Q: The target is a DinI family protein with this sequence: MRIEIMLVKNQKTSQSVVDAFREEVDKRVIALFPNAVVQVRQGSYNKIEMPGVEVDEDRRRLNDLLQNVWADDSWLH

The starting binder is an antibody Fv: VH: QVQLVQSGAEVKKPGSSVKVSCKASGGSISNYHLHWVRQAPGQGLEWIGRINLSSGNTNYNQKFKGRATITADKSTSTAYMELSSLRSEDTAVYYCARGQTKTGELLNYWGQGTLVTVSS VL: QIQLTQSPSSLSASVGDRVTITCSASSSLFGIYWYQQKPGKAPKAWIYYTDNLASGVPSRFSGSGSGTDYTLTISSLQPEDFATYYCQQLGLGLSTFGGGTKVEIK

Modelled complex:
């Protein structure tokens, strides 16, 4: 199971924000899927890809998790 | 059941300020984000900003930076939004709204709205 | 700041019709929220994270989309569905609403 996330690069997504986001996503994803691999990088668009996530409910749960983290600012220090 | 009860309607002159209150009853607001949203007559919803009730951190729509101030008082379970330098285009119904648990920013609970009329 | 453009701004349809409302974002999003508002009332939570129905929302409603383009669909319009629907985006503690789509029943 692999989750690939691209964060749009701008003034609000500094390296420290990206690192904090990655850490929080890793923590929450591993709690649901202990064997998952999460990759986070910066680029021109916000994008989520889940290669090999075949069960629709798992994909939904992962999308909900990622949108929760993105919408929240509690993980920012 | 959580309810959000807002302060009453206000009539203001241009250049003045208004402070709208939003009191939570039936529950605690300490672990939820609280948002302020306005709606001018016949117009759509416009997000003003939010406060993280745990940390006190605020985020504002850039349009309102310098004019809007969002605060909260945990001892009274009350949030406030103050808008300064009022203009006629600030005439709107002002809503407070909050999400559910720490994982949700869906605004499930809305106050009844506070009409602020700015007239010369 | 991310802008959301809803289309159409209003529509009129008959009971039983399939209705589709669109929300287009100026930048790529991870997902979208939808709210229903009836005249004189506060908005109600309707759809979260693009395609999850809020509690009590009838199953004739659905959401879909990704990137910059999102939709709300009503499979068979009912008289109680008369309302204005708003999309909303959230990211890094900031939010924007779309301009709304008013749905009228003939």
């Amino acid at each position: 199971m692999r989750i690939e996330i691209m964060l749009v690069k701008n003034q609000k997504t500094s390296q420290s924000v990206v690192d904090a986001f990655r850490e929080e996503v890793d923590k929450r994803v591993i709690a649901l899927f202990p064997n998952a691999v999460v990759q986070v990088r910066q680029g021109s668009y916000n994008k989520i890809e889940m290669p090999g996530v075949e069960v629709d409910e798992d994909r939904r749960r992962l999308n909900d998790l990622l949108q929760n983290v993105w919408a929240d600012d509690s993980w920012l220090h | 059941q959580v309810q959000l009860v807002q302060s009453g309607a206000e009539v203001k002159k241009p250049g003045s300020s208004v402070k709208v209150s939003c009191k939570a009853s039936g529950g605690s607001i300490s672990n939820y984000h609280l948002h302020w949203v306005r709606q001018a007559p016949g117009q759509g919803l416009e997000w003003i900003g939010r406060i993280n009730l745990s940390s006190g951190n605020t985020n504002y729509n850039q349009k309102f930076k310098g004019r809007a101030t969002i605060t909260a008082d945990k001892s009274t379970s009350t949030a406030y939004m103050e808008l300064s330098s009022l203009r006629s285009e600030d005439t709107a119904v002002y809503y407070c709204a909050r999400g559910q648990t720490k994982t949700g920013e869906l605004l499930n609970y809305w106050g009844q709205g506070t009409l602020v009329t700015v007239s010369s | 700041q991310i802008q959301l453009t809803q289309s159409p701004s209003s529509l009129s349809a008959s009971v039983g019709d399939r209705v589709t409302i669109t929300c287009s974002a100026s930048s790529s999003l991870f997902g979208i929220y939808w709210y229903q508002q009836k005249p004189g009332k506060a908005p109600k939570a309707w759809i979260y994270y693009t395609d999850n129905l809020a509690s009590g929302v009838p199953s004739r409603f659905s959401g879909s989309g990704s990137g910059t383009d999102y939709t709300l669909t009503i499979s068979s319009l009912q008289p109680e569905d008369f309302a204005t629907y708003y999309c909303q985006q959230l990211g890094l503690g900031l939010s924007t609403f779309g301009g709304g789509t008013k749905v009228e029943i003939k």

Where does it sit?

A: Mainly against target residues D64 to W75 and a neighboring patch that includes I5, L7 and Y45 to I48. Binder residues are marked HC or LC for heavy or light chain, and numbered sequentially along each. All structures and binding outcomes here are computed, and none has been measured.

Q: The first trial combines LC F30N, L90Y and G93M. LC F30 lies against target I5, L7, N46, K47, I48 and W70, while LC L90 meets target A71 and LC G93 grazes it. Which way would binding move?

A: Far downward, by prediction. No reliable pose emerges. Losing an aromatic ring on a largely hydrophobic patch is a plausible cause, though the swaps can't be separated.

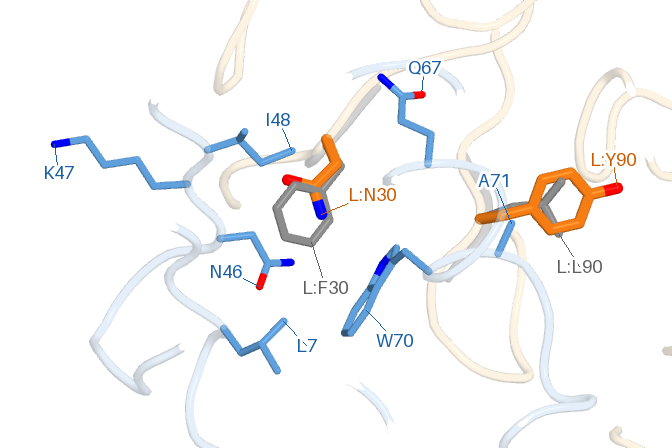
LC F30N and L90Y are overlaid on the earlier pose near target L7, W70 and A71, with old side chains gray, new ones orange and target residues blue. Here and below, any dashes link polar atoms that lie close in one sampled model; the description keeps to bonds found in a majority of the models.

Q: Next come HC G104S, LC N52Y and LC G93L. HC G104 lightly touches target N68, LC N52 skims target R60 and D64, and LC G93 borders target A71. Upgrade or downgrade?

A: A large predicted downgrade, with no dependable placement. Each swap adds bulk, so crowding is possible, but none can be singled out.

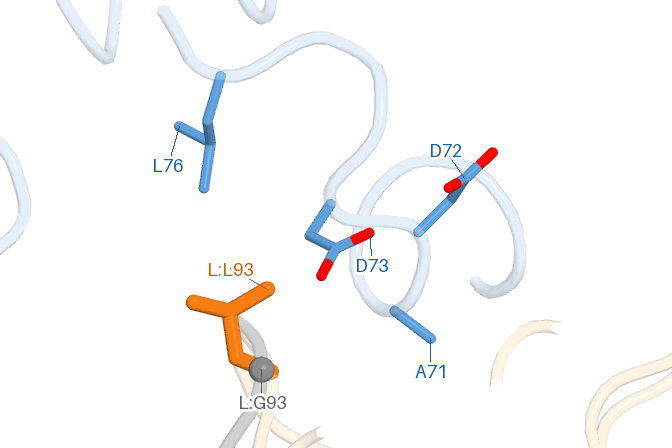
LC G93L is shown with target A71, D72, D73 and L76.

Q: Tell me if LC F30W compromises binding. It enlarges the ring resting on target I5, L7 and W70.

A: It doesn't; predicted binding strengthens, making this the best design so far. The tryptophan keeps the old packing partners and adds target M6 and L66, although a backbone hydrogen bond to target Q67 goes. The broader ring probably covers the hydrophobic patch more fully.

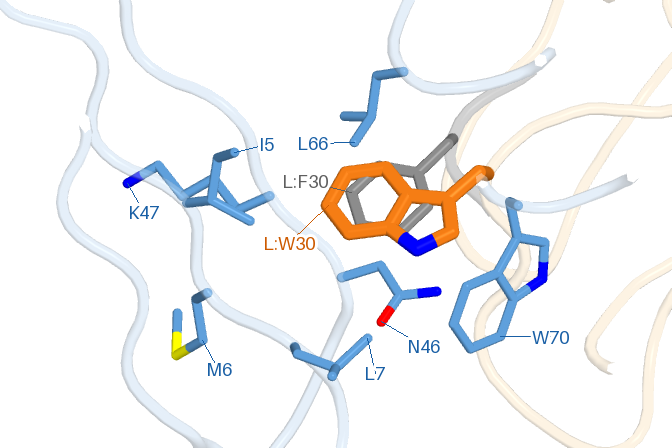
LC F30W is shown among target I5, M6, L7, L66 and W70.

Q: With LC W30 carried forward, does LC G31T weaken binding? The glycine only brushes target Q67.

A: Yes, it is predicted to. Threonine packs against target Q67 and LC Y49 gains a hydrogen bond to target N68, but LC W30 loses target M6. A branched neighbor may nudge the ring out of position.

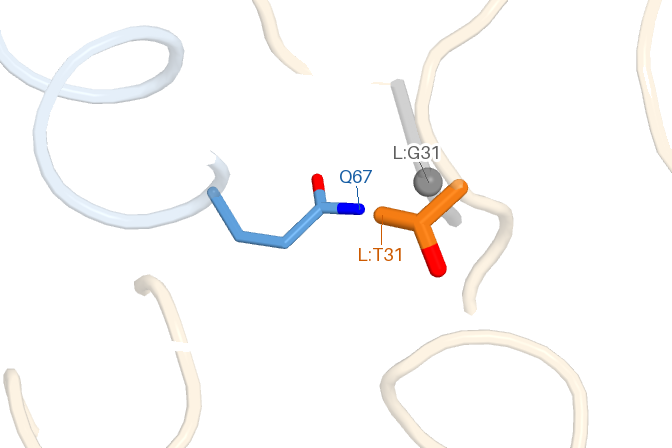
LC G31T is shown beside target Q67.

Q: Suppose the best design so far acquires LC W30T, replacing the ring that spans target I5, L7, L66 and W70. Where would binding go?

A: Steeply downward, the prediction says, and the complex has no convincing arrangement. Threonine is probably too small and polar to cover that surface.

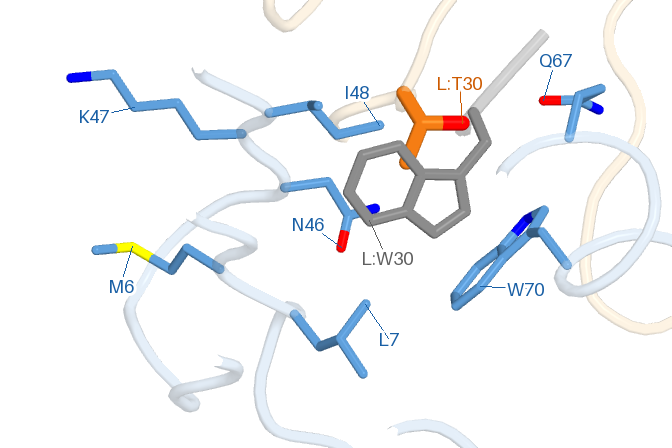
LC W30T is shown with target M6, L7, I48 and W70.

Q: LC L29 makes only glancing contact with target N46. Is LC L29V an upgrade or a downgrade?

A: A severe computed downgrade, without a trustworthy pose. The old contact doesn't explain it. Perhaps leucine supports the loop that presents LC S28 and W30, and the shorter, beta-branched valine cannot.

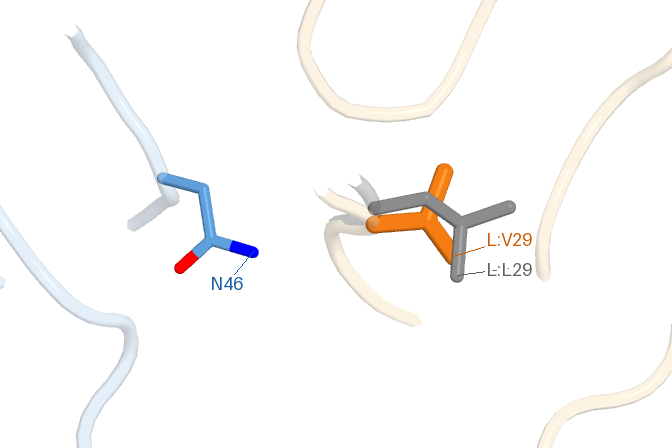
LC L29V is shown near target N46.

Q: Now take HC R50V with LC W30L and G31M. HC R50 forms a salt bridge with target D73 and bonds to the target A71 backbone, LC W30 covers the hydrophobic patch, and LC G31 skims target Q67. Is binding compromised?

A: Yes, badly, in the prediction, and no clear pose remains. Losing a charge pair, losing the ring or crowding its neighbor could each contribute.

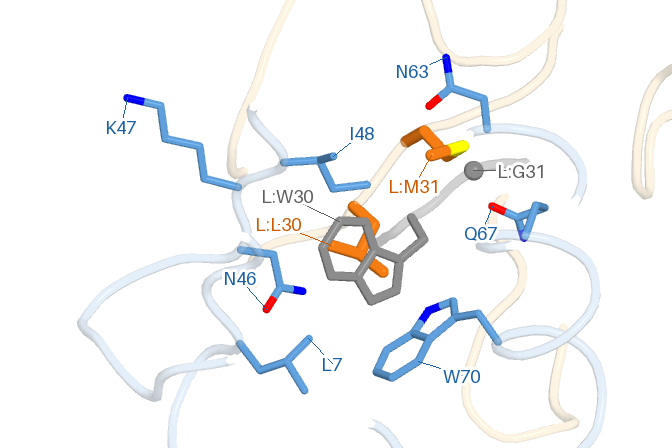
LC W30L and G31M are shown with target L7, I48, Q67 and W70.

Q: LC L92 rests against target K12, W70, W75 and L76, and shares a backbone hydrogen bond with that W70. Does LC L92G weaken binding?

A: Yes, expected binding falls sharply, and the binder can't be placed with confidence. Glycine removes the hydrophobic side chain and may also loosen the loop making that bond.

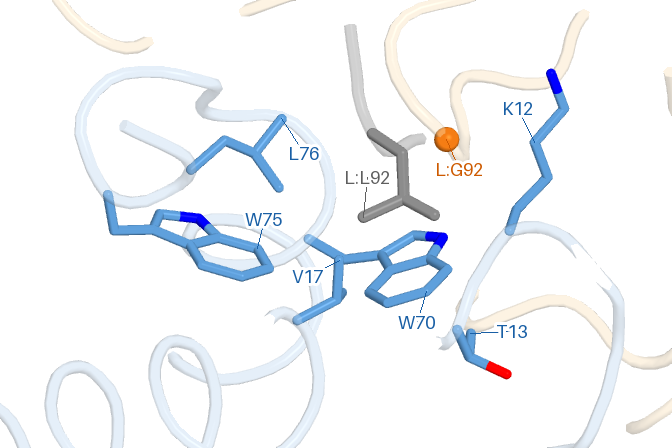
LC L92G is overlaid on the earlier pose near target K12, W70, W75 and L76.

Q: What about HC G104M, LC Y49L and LC G91L? LC Y49 lies along target D64, Q67 and N68. HC G104 grazes target N68 and A71, and LC G91 grazes target W70. Which direction does binding take?

A: A long way down, as modelled, with no settled pose. Leucine may suit that polar helix face less than tyrosine does, and either glycine swap could crowd the interface.

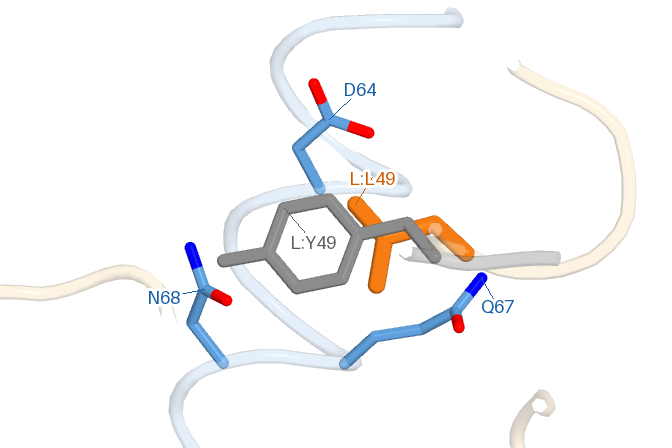
LC Y49L is shown with target D64, Q67 and N68.

Q: LC G93 just reaches target D73 in the best design so far. Is LC G93K alone an upgrade or a downgrade?

A: A major predicted downgrade, leaving no reliable pose. Lysine beside aspartate sounds attractive, but this position probably needs glycine's small size or backbone freedom more than a charge partner.

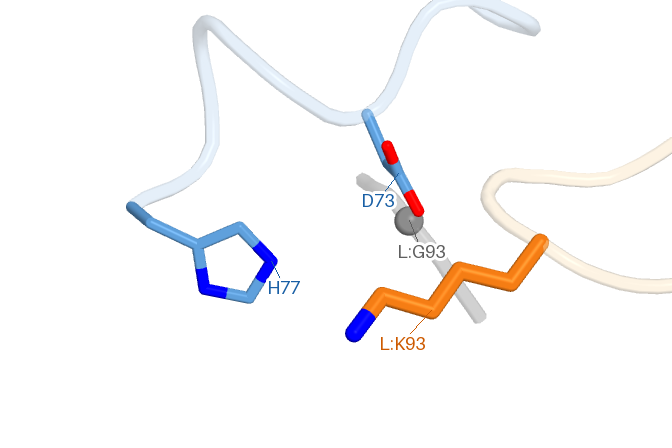
LC G93K is shown near target D73 and H77.

Q: Tell me if LC W30F, N52R and G91S together compromise binding. LC W30 covers the hydrophobic patch, while LC N52 and G91 hardly reach target D64 and W70, respectively.

A: They don't; computed binding strengthens, and this becomes the best design so far. LC R52 forms a salt bridge with target D64, despite the like charge of target R60 nearby. LC S91 packs against target W70 and hydrogen-bonds to it, and LC F30 retains most of the patch. LC G93 also gains a backbone bond to target A71, while HC R50 trades its bond there for a salt bridge with target D72. Since phenylalanine trails tryptophan in the earlier comparison, the other swaps likely supply the gain, though neither is isolated.

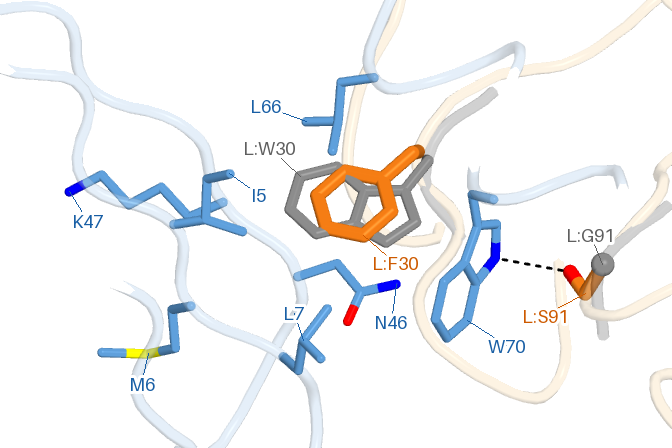
LC W30F and G91S are shown among target I5, L7, L66 and W70.

Q: Keeping those swaps, does HC E105H weaken binding? The glutamate sits close to target D72, which is also negative.

A: No, it is predicted to strengthen it, giving a new best design so far. Histidine packs against target D72 and hydrogen-bonds to it. Target N68 gains bonds from LC Y49 and the backbones of HC T101 and K102, although HC R50 loses its bridge to target D72. Removing the repulsion probably lets the HC loop settle against the target.

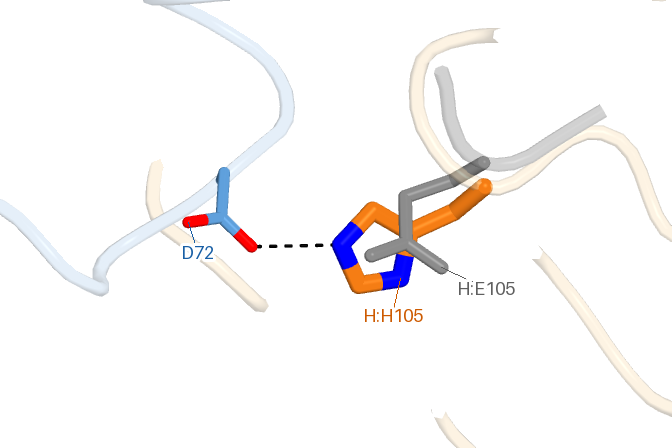
HC E105H is shown beside target D72.

Q: On that design, LC G93 bonds backbone to backbone with target A71. Where would LC G93A move binding?

A: Downward, by prediction. Alanine touches target D73, but the backbone bond disappears. Target D73 exchanges a hydrogen bond from HC N59 for one from HC H33, and HC K102 loses its bond to target N68. Even a methyl group seems enough to disturb this close fit.

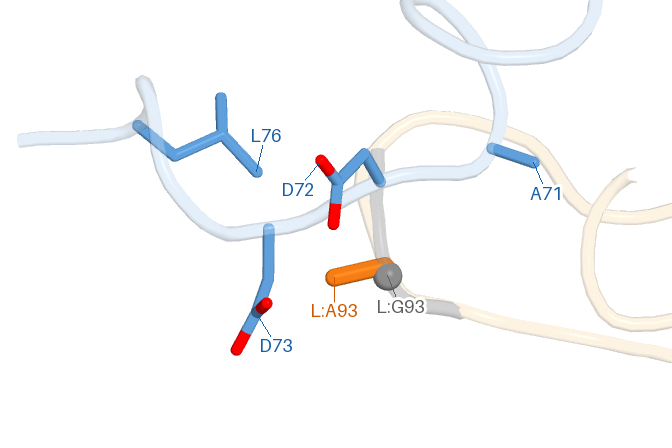
LC G93A is shown with target A71, D72, D73 and L76.

Q: Consider LC Y49M, L90D and L92H. LC Y49 hydrogen-bonds to target Q67 and N68, LC L90 contacts target A71, and LC L92 leans on target W70 and W75. Upgrade or downgrade?

A: A large modelled downgrade. LC M49 lacks the tyrosine's bonds, and HC T101, K102 and H105 lose theirs to target N68 and D72. LC D90 still meets target A71 and LC H92 still meets both tryptophans, but burying polar groups where leucines sat may be costly. The blame can't be divided among the swaps.

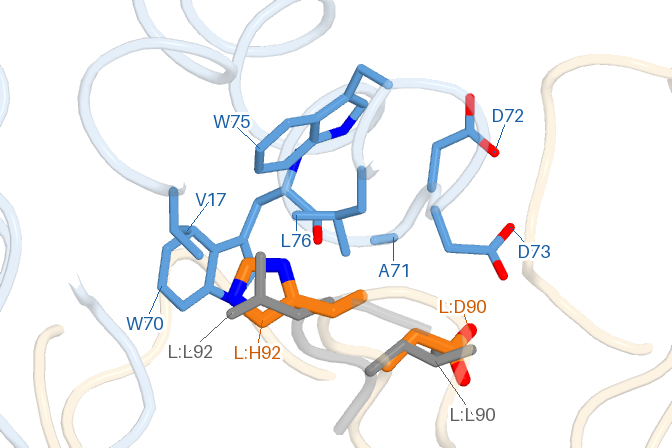
LC L92H and L90D are shown with target W70, A71, W75 and L76.

Q: HC G104 lightly contacts target N68 and A71. Tell me if HC G104M alone compromises binding.

A: Yes, predicted binding suffers. Methionine merely skims target N68, and the bonds from HC T101, K102 and H105 vanish, though LC F30 gains a backbone bond to target Q67. Glycine likely allows the loop shape those HC bonds need.

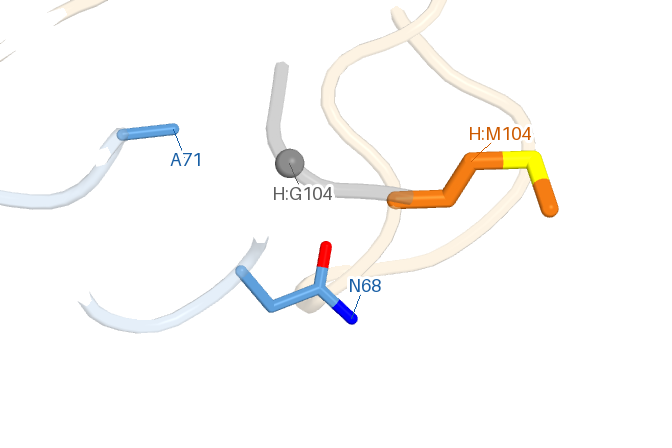
HC G104M is shown near target N68 and A71.

Q: Do LC S27L, F30Q and S91Y weaken binding? LC S27 brushes target V8 and N10, LC F30 covers the hydrophobic patch, and LC S91 bonds to target W70.

A: Yes, greatly, as computed. LC L27 packs against target V8, but LC Q30 reaches only target I48 and W70. LC Y91 touches target T13 and W70 without the serine's bond, and LC L92 loses its packing on that tryptophan. Uncovering the patch and crowding target W70 are both plausible causes.

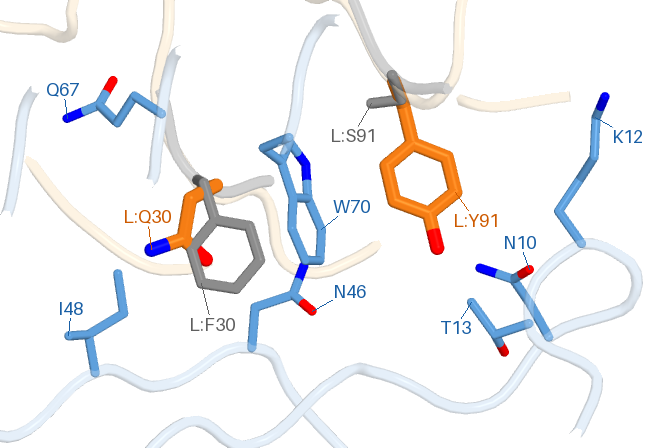
LC F30Q and S91Y are shown with target T13, N46, I48 and W70.

Q: And if the best design so far acquires HC N59K, LC F30E and LC S91F? HC N59 hydrogen-bonds to target D73, and both LC residues contact target W70. Which way does binding move?

A: Far downward, in the prediction, with no credible pose. A charge on the hydrophobic patch is a likely problem, though replacing either hydrogen-bonding side chain could matter too.

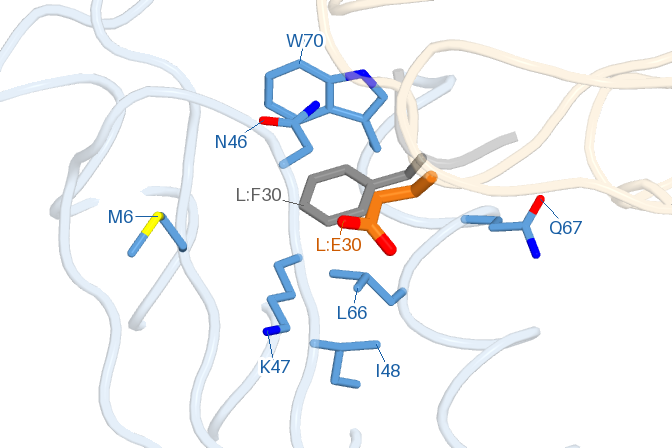
LC F30E is overlaid on the earlier pose near target I48, L66 and W70.

Q: Which design comes out best overall?

A: The one carrying HC E105H, LC N52R and LC G91S, with LC F30 as at the start. It is predicted to bind far better than the starting design, with a confidently modelled interface. Its sequence is: VH: QVQLVQSGAEVKKPGSSVKVSCKASGGSISNYHLHWVRQAPGQGLEWIGRINLSSGNTNYNQKFKGRATITADKSTSTAYMELSSLRSEDTAVYYCARGQTKTGHLLNYWGQGTLVTVSS VL: QIQLTQSPSSLSASVGDRVTITCSASSSLFGIYWYQQKPGKAPKAWIYYTDRLASGVPSRFSGSGSGTDYTLTISSLQPEDFATYYCQQLSLGLSTFGGGTKVEIK

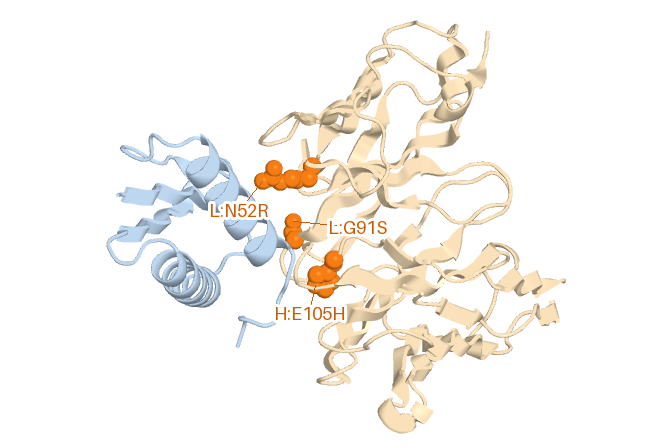
The final complex shows the target in pale blue and the binder in pale orange, with side chains that differ from the start as orange spheres.

Q: So what does this target want from a binder?

A: The predictions favor an aromatic ring at LC 30 over target I5, L7, L66 and W70, and leucine at LC 92 against target W70 and W75. Tryptophan beats phenylalanine at LC 30 as a single swap, but is untested in the final design.

Around that core, they favor polar partners: HC H105 for target D72 and, supported only jointly, LC R52 for target D64 and LC S91 for target W70. The best design also keeps LC Y49 along target Q67 and N68, LC L90 on target A71, LC S28 on target N46, and HC R50 and N59 at target D73, though no single swap tests these.

They disfavor small or polar residues at LC 30, a negative charge facing target D72, and shortening LC L29. They also argue against adding side chains at LC G31, LC G93 and HC G104, where light contact does not seem to mean spare room.